User: The target is EthD, an ethyl tert-butyl ether degradation protein from Sphingobium: MKEYVYVVHTRPLPGREDDFNKWYSDEHLADVVALPGFVAAQRYRIADPADPKSPERIYLSTYTMRTDDPQAALDHMHKLVASGEMHVTDAVEVSDAVAHLYEVITPVVTAD

The starting nanobody is: QVQLQESGGGLVQAGGSLRLSCTVSGRTSNPFFMGWFRQAAGKGREFVAAMLTLYGSSYHTDSVKGRFTISKDSAKNTMYLQMNSLKPEDTAVYYCAHASYNGAVSDAGGYDNWGQGTQVTVSS

Backbone model:
Amino acid sequence: MKEYVYVVHTRPLPGREDDFNKWYSDEHLADVVALPGFVAAQRYRIADPADPKSPERIYLSTYTMRTDDPQAALDHMHKLVASGEMHVTDAVEVSDAVAHLYEVITPVVTAD
Amino acid sequence: QVQLQESGGGLVQAGGSLRLSCTVSGRTSNPFFMGWFRQAAGKGREFVAAMLTLYGSSYHTDSVKGRFTISKDSAKNTMYLQMNSLKPEDTAVYYCAHASYNGAVSDAGGYDNWGQGTQVTVSS
């Protein structure tokens, strides 16, 4: 099996940041990781934003995947959203979300 | 307030093609998904195709799979339905629709804004 990381940049709708973060952190990561082909997930935000009140605060999610067919695993997740079986908050800005699938090309390199 | 305007309908011979357009306007739109439905004379509104905005994935009813393609042009706020290999049974009024909430893309009840419709007539 090959390893991948699926990288997603999203942001909340104005005034909805708490709802967005609660759904993402408390619910969504676990829902995705429970699916075949996903093994881990983590969320990030910009550590030192130039303007902490900026509506441009973008959040990052990473999903580690181990699968022979990463596109099929993603298609399965998307189908669960499209059927209404996987809950997605109405607090997410959907029009400018960005996602990319990356293949792992090195082992983890650690410091001593 | 979201406003939807369809265009591109018309009369076409069987085997022909049409491309429908749905232009979205309004300042508060956050379209979780957008879809195309159709209504033939004497029938209810039937799901044709939809696009899930967050992931860019598309879904089609079985009778149009492989013949119809949904796409979007975000710069123009326009969704398209490319209809190829048209059959007389595709004759209907085609509606575009916008959903502000997550739910099943094939469920017409989940869409909260609709266009006025555009007639597609396929002659045999």
């Amino acid at each position: 099996m090959k390893e991948y990381v699926y990288v997603v940049h999203t942001r909340p709708l104005p005034g909805r940041e708490d709802d967005f973060n609660k759904w993402y952190s408390d619910e969504h990561l676990a829902d995705v990781v429970a699916l075949p082909g996903f093994v881990a997930a983590q969320r990030y935000r910009i550590a030192d934003p130039a303007d902490p009140k900026s509506p441009e605060r973008i959040y990052l999610s990473t999903y580690t995947m181990r699968t022979d067919d990463p596109q099929a695993a993603l298609d399965h997740m998307h189908k669960l959203v499209a059927s209404g079986e996987m809950h997605v908050t109405d607090a997410v800005e959907v029009s400018d979300a960005v996602a990319h699938l990356y293949e792992v090309i090195t082992p983890v390199v650690t410091a001593d | 307030q979201v406003q939807l305007q369809e265009s591109g309908g018309g009369l076409v011979q069987a085997g022909g093609s049409l491309r429908l357009s749905c232009t979205v306007s309004g300042r508060t739109s956050n379209p979780f998904f957008m879809g195309w439905f159709r209504q033939a004379a004497g029938k209810g509104r039937e799901f044709v195709a939809a696009m899930l905005t967050l992931y860019g994935s598309s879904y089609h009813t079985d009778s149009v799979k492989g013949r119809f393609t949904i796409s979007k042009d975000s710069a123009k706020n326009t969704m398209y339905l490319q209809m190829n290999s048209l059959k007389p049974e595709d004759t209907a009024v085609y509606y575009c629709a916008h959903a502000s909430y997550n739910g099943a893309v094939s469920d017409a009840g989940g869409y909260d804004n609709w266009g006025q419709g555009t007639q597609v007539t396929v002659s045999s």

Where does it sit?

Model: Numbering each chain sequentially, the nanobody's CDR2 and CDR3 meet a target helix running through Met77, His78, Val81, Ala82 and Ser83. CDR1, with parts of the other two CDRs, covers the target loop that follows, including Val88 and Val94. These structures and all the binding effects, however plausible, are only predictions.

User: Rate the first trial, L52W+G103A: helps, hurts, or neutral?

Model: It is predicted to hurt badly. In the parent sequence, Leu52 rests on the target's Val81 and Ala82, and Gly103 grazes both, along with Gly84. The variant has no reliable modelled placement. Both mutations add bulk near the helix, so crowding is plausible, but neither can be singled out.

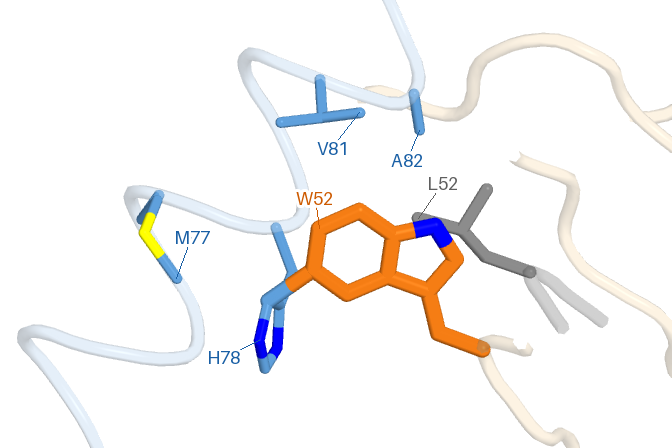
L52W beside target Met77, His78, Val81 and Ala82, with the old side chain gray, the new one orange and target residues blue. Throughout, dashed lines are the polar contacts of just the one model drawn; only those that persist from model to model count as bonds in the text.

User: Could A104N weaken the interaction with the target?

Model: Unlikely; it is predicted to strengthen it. This CDR3 position lies against the target's Ser83 before and after. A polar amide may suit that serine better than a methyl group does, though no new hydrogen bond appears. A104N joins the parent sequence.

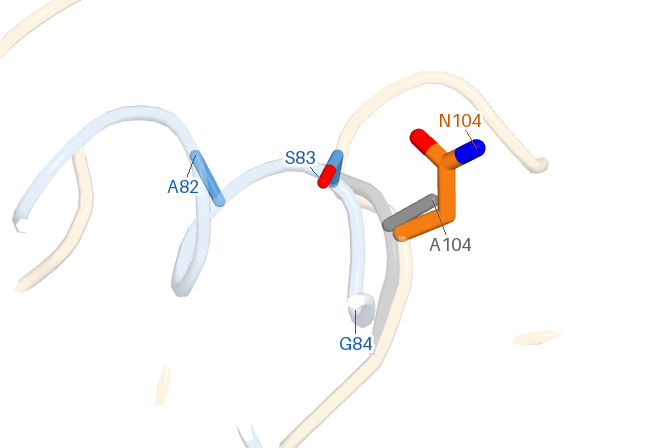
A104N with target Ala82, Ser83 and Gly84.

User: Would the L54V variant be a stronger or a weaker candidate for binding?

Model: Much weaker, the predictions suggest. Leu54 in CDR2 only brushes the target's Val88, Val94 and Ala97, yet with valine no dependable complex emerges. The shorter, beta-branched side chain may miss this hydrophobic patch or distort the loop; such light contacts hardly explain the size of the loss.

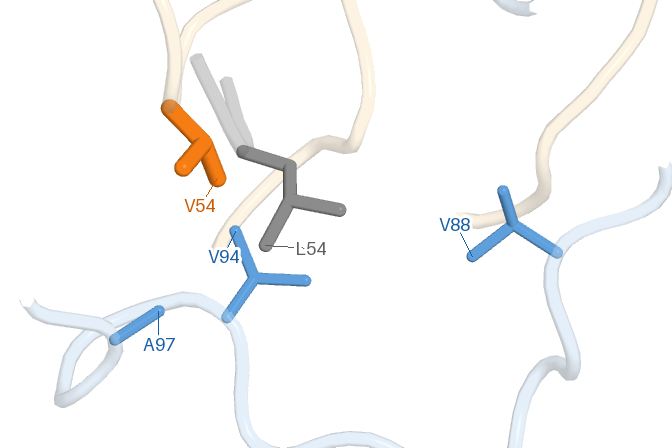
L54V with target Val88, Val94 and Ala97.

User: Does V105I help, hurt, or make no difference?

Model: It helps, as modelled, and is kept. Both residues lie against the target's Ala82 and form a backbone hydrogen bond with it. Elsewhere, binder Phe32 trades target Asp90 and Val92 for Val81, while binder Phe33 and Leu52 gain target Ala82 and His78, respectively. The extra carbon may settle the nanobody more snugly on the helix.

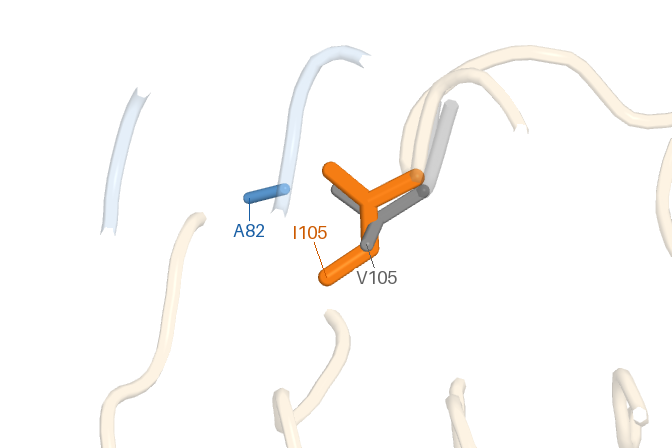
V105I with target Ala82.

User: Could T53V weaken the interaction?

Model: Unlikely; predicted binding stays similar. Threonine and valine share a shape, and both touch the target's Val94, so the hydroxyl seems dispensable. Binder Pro31 also gains contact with that valine, without clear benefit. The parent sequence keeps Thr53.

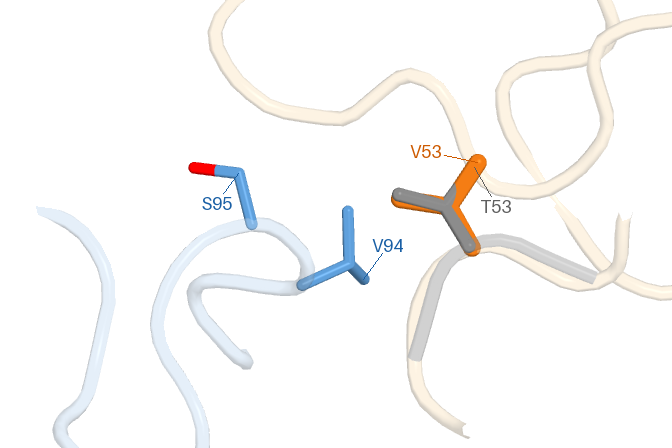
T53V with target Val94 and Ser95.

User: Would I105H make a stronger or a weaker candidate?

Model: Weaker, by prediction. Histidine preserves isoleucine's contacts with the target's Ala82 and even adds a hydrogen bond to its backbone, but binder Asn102 loses its packing against target Val81. An aliphatic side chain may fit here better than a polar ring, despite the extra bond.

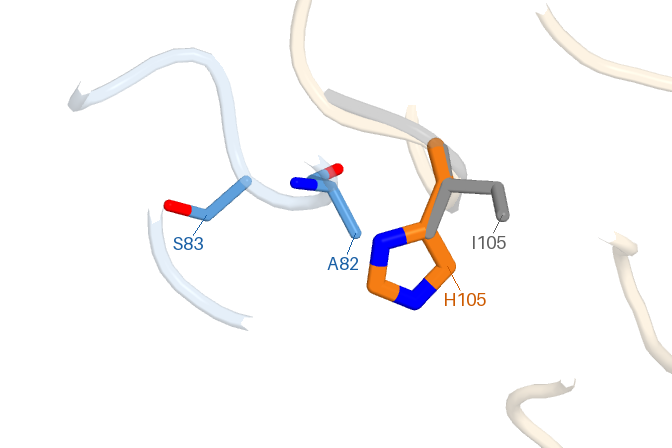
I105H with target Ala82 and Ser83.

User: How would you rate S57T+Y101K?

Model: The pair is predicted to help, and both mutations carry forward. In CDR2, Ser57 only skims the target's His78, whereas threonine, with its added methyl, sits against it. In CDR3, Lys101 remains as marginal to target Asp90 as tyrosine is, though their opposite charges could attract. Binder Pro31 gains target Val94, and binder Asn102 loses packing with target Val81. Neither mutation can be credited alone.

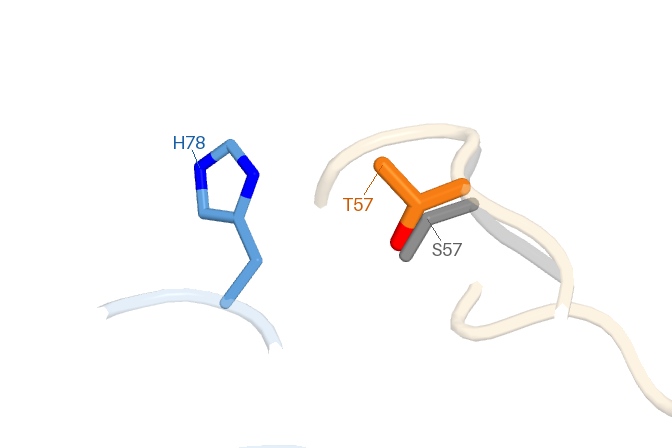
S57T with target His78.

User: Could F33W weaken the interaction?

Model: Yes, it is expected to weaken it sharply. Phe33 in CDR1 presses on the target's Ala82, and the tryptophan variant finds no trustworthy docked position. The larger ring may not fit against the helix.

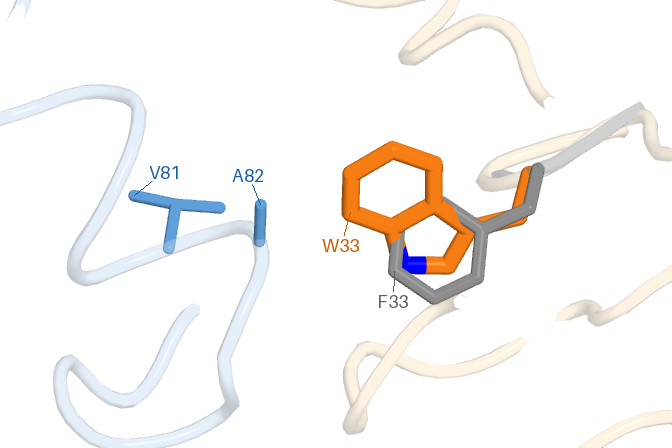
F33W with target Val81 and Ala82.

User: And F33Y: stronger or weaker?

Model: Far weaker, according to the modelling. Tyrosine loses phenylalanine's contact with target Ala82 and finds no stable replacement. Binder Gly103 loses its backbone hydrogen bond to target Gly84, and binder Pro31 leaves target Val94, although binder Tyr55 gains target Val81. Together with tryptophan, this suggests a tight, nonpolar space that cannot take even an added hydroxyl.

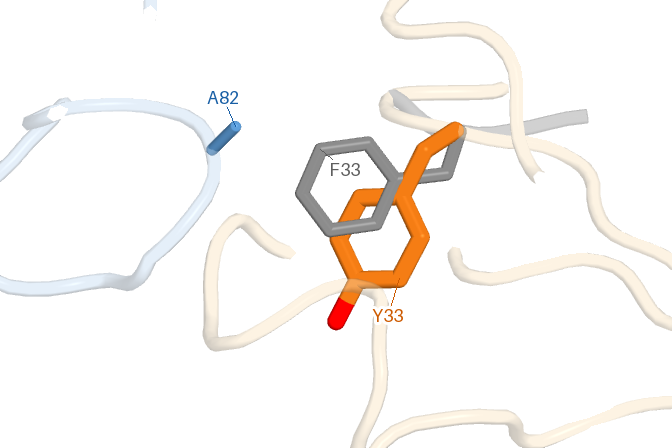
F33Y with target Ala82.

User: Rate L52D: helps, hurts, or neutral?

Model: It hurts severely in the predictions. Leucine covers the target's Val81 and Ala82, while aspartate holds no lasting contact. Binder Tyr55 and Asn102 pick up that valine, but binder Pro31 and Thr53 lose target Val94, and binder Thr57 loses target His78. A short, charged side chain is probably a poor partner for this nonpolar surface.

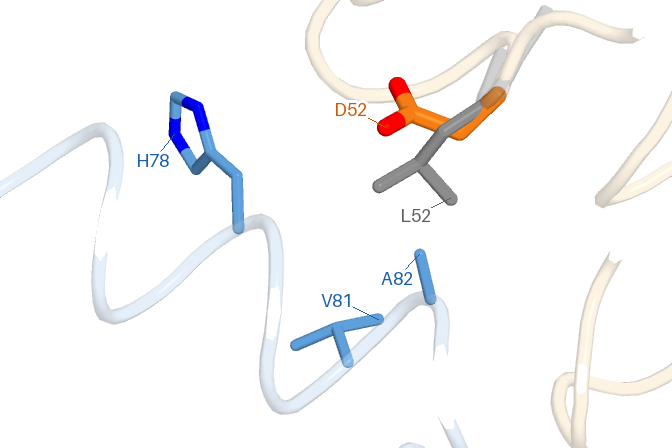
L52D with target His78, Val81 and Ala82.

User: Could L52D+T53V weaken the interaction?

Model: Yes, predicted binding falls, though less than with L52D alone. Asp52 merely grazes the target's Val81, leaving Ala82, while Val53 retains threonine's contact with target Val94. That contact is lost with L52D alone, so valine may cushion the damage. Binder Thr57 still loses target His78, and the parent sequence stands.

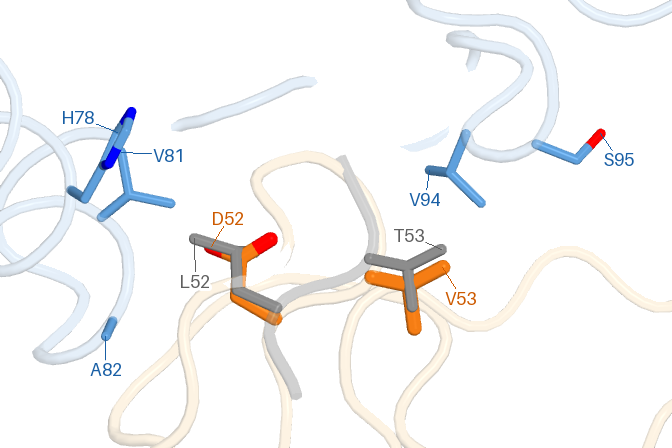
L52D+T53V with target His78, Val81, Ala82, Val94 and Ser95.

User: Would N102Y be a stronger or a weaker candidate?

Model: Weaker, as computed. Asn102 in CDR3 hydrogen-bonds to the backbone of the target's Val81 and Val88 and nestles against the latter. Tyrosine gives up these bonds and lies on target Gly84 and His87, while binder Pro31, Phe32 and Thr53 all lose target Val94. The compact amide seems to tie helix and loop to the nanobody in a way the ring cannot.

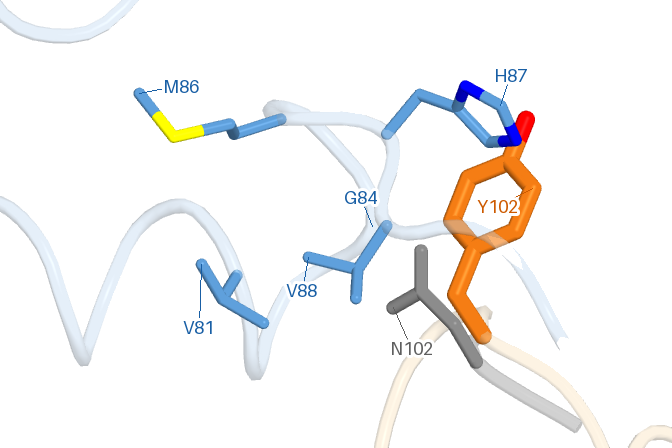
N102Y with target Val81, Gly84, Met86, His87 and Val88.

User: Is F33Y+K101R helpful, harmful, or neutral?

Model: Very harmful, the predictions say. Tyr33 again loses target Ala82, and the backbone bond between binder Gly103 and target Gly84 disappears. Arginine, like lysine, hardly reaches target Asp90. F33Y alone gives a similar drop, so K101R offers no evident rescue.

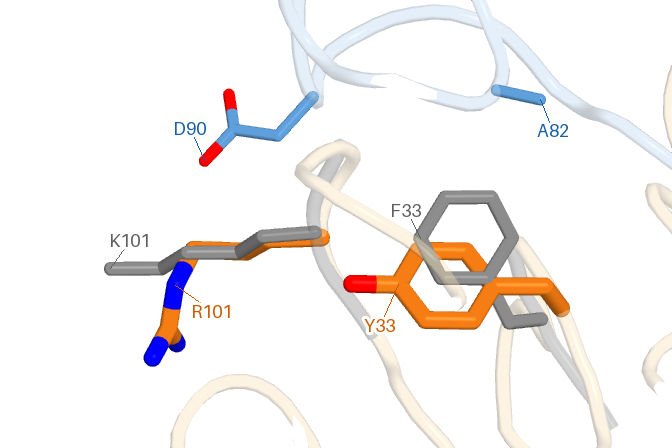
F33Y+K101R with target Ala82 and Asp90.

User: Could S29P weaken the interaction?

Model: Unlikely; the modelled interaction stays about the same. Neither residue makes lasting target contact, and CDR1 apparently tolerates proline's rigidity here. Ser29 stays.

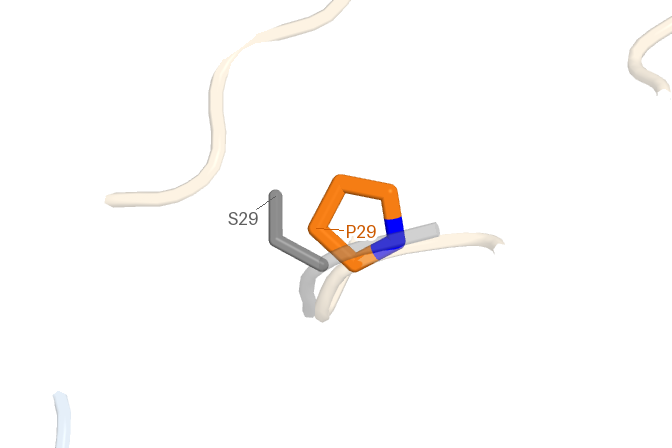
S29P, with no target residue close enough to draw.

User: Would S106A be stronger or weaker?

Model: Neither; it is predicted to be roughly equivalent. This CDR3 position has no consistent target partner with or without its hydroxyl. The mutation is not kept.

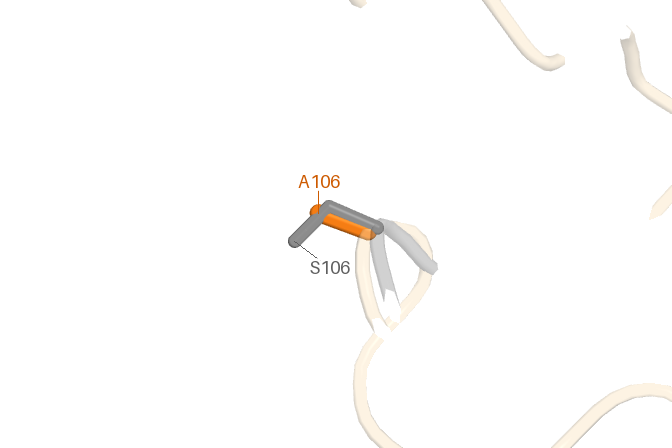
S106A, with no target residue near enough to show.

User: Rate L52D+G56D: helps, hurts, or neutral?

Model: It is expected to hurt greatly. Aspartate again exchanges Leu52's packing on target Val81 and Ala82 for a faint touch on the valine. Position 56 has no stable target contact either way. Binder Thr53, Tyr59 and Asn104 lose target Val94, Lys79 and Ser83, respectively. L52D could account for the drop, leaving G56D's own effect unclear.

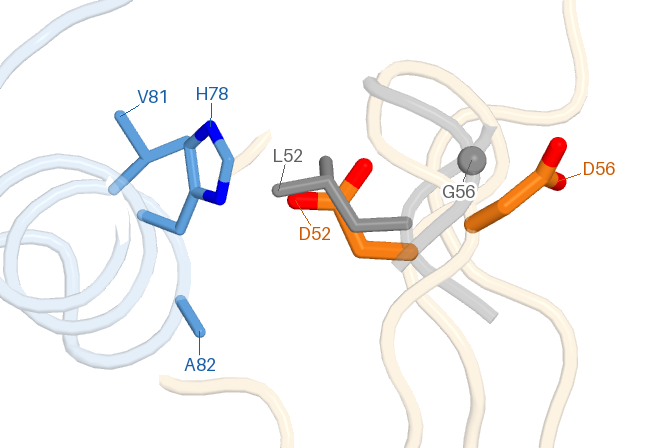
L52D+G56D with target His78, Val81 and Ala82.

User: Which design comes out best overall?

Model: The one carrying S57T+Y101K+A104N+V105I, which is predicted to be a far better candidate than the start, with a confidently modelled interface: QVQLQESGGGLVQAGGSLRLSCTVSGRTSNPFFMGWFRQAAGKGREFVAAMLTLYGTSYHTDSVKGRFTISKDSAKNTMYLQMNSLKPEDTAVYYCAHASKNGNISDAGGYDNWGQGTQVTVSS

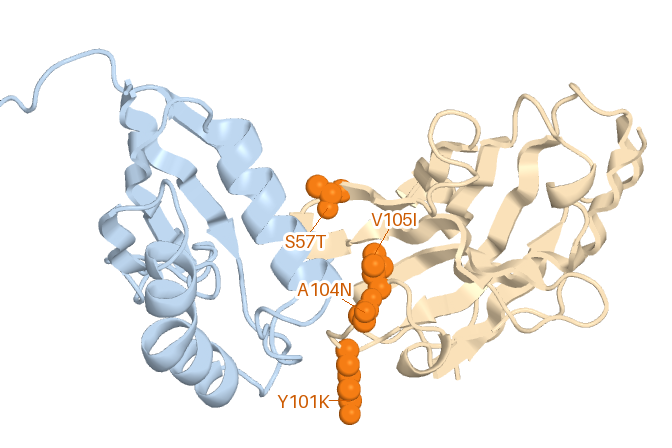
The whole final complex, with the target pale blue, the binder pale orange and side chains that differ from the start as orange spheres.

User: What does this target want from a binder?

Model: The predictions favor closely fitted nonpolar side chains around the target's Val81 and Ala82: binder Phe33, Leu52 and Ile105. They also favor keeping Leu54 by the target's Val94, a patch shared with binder Pro31, Phe32 and Thr53.

Hydrogen bonds go to the target's backbone: binder Asn30 to Val92 and Val94, Tyr59 to His78, Asn102 to Val81 and Val88, Gly103 to Gly84, and Ile105 to Ala82. Of these donors and acceptors, Asn30 and Tyr59 are never varied. Binder Asn104 is preferred to alanine beside target Ser83, while Thr57 and Lys101 are supported only as a pair.

On the binder, positions 29, 53 and 106 tolerate the substitutions tried. The predictions argue against enlarging Phe33, putting aspartate at 52, shortening Leu54, placing tyrosine at 102 or histidine at 105, and adding bulk at 52 and 103 together.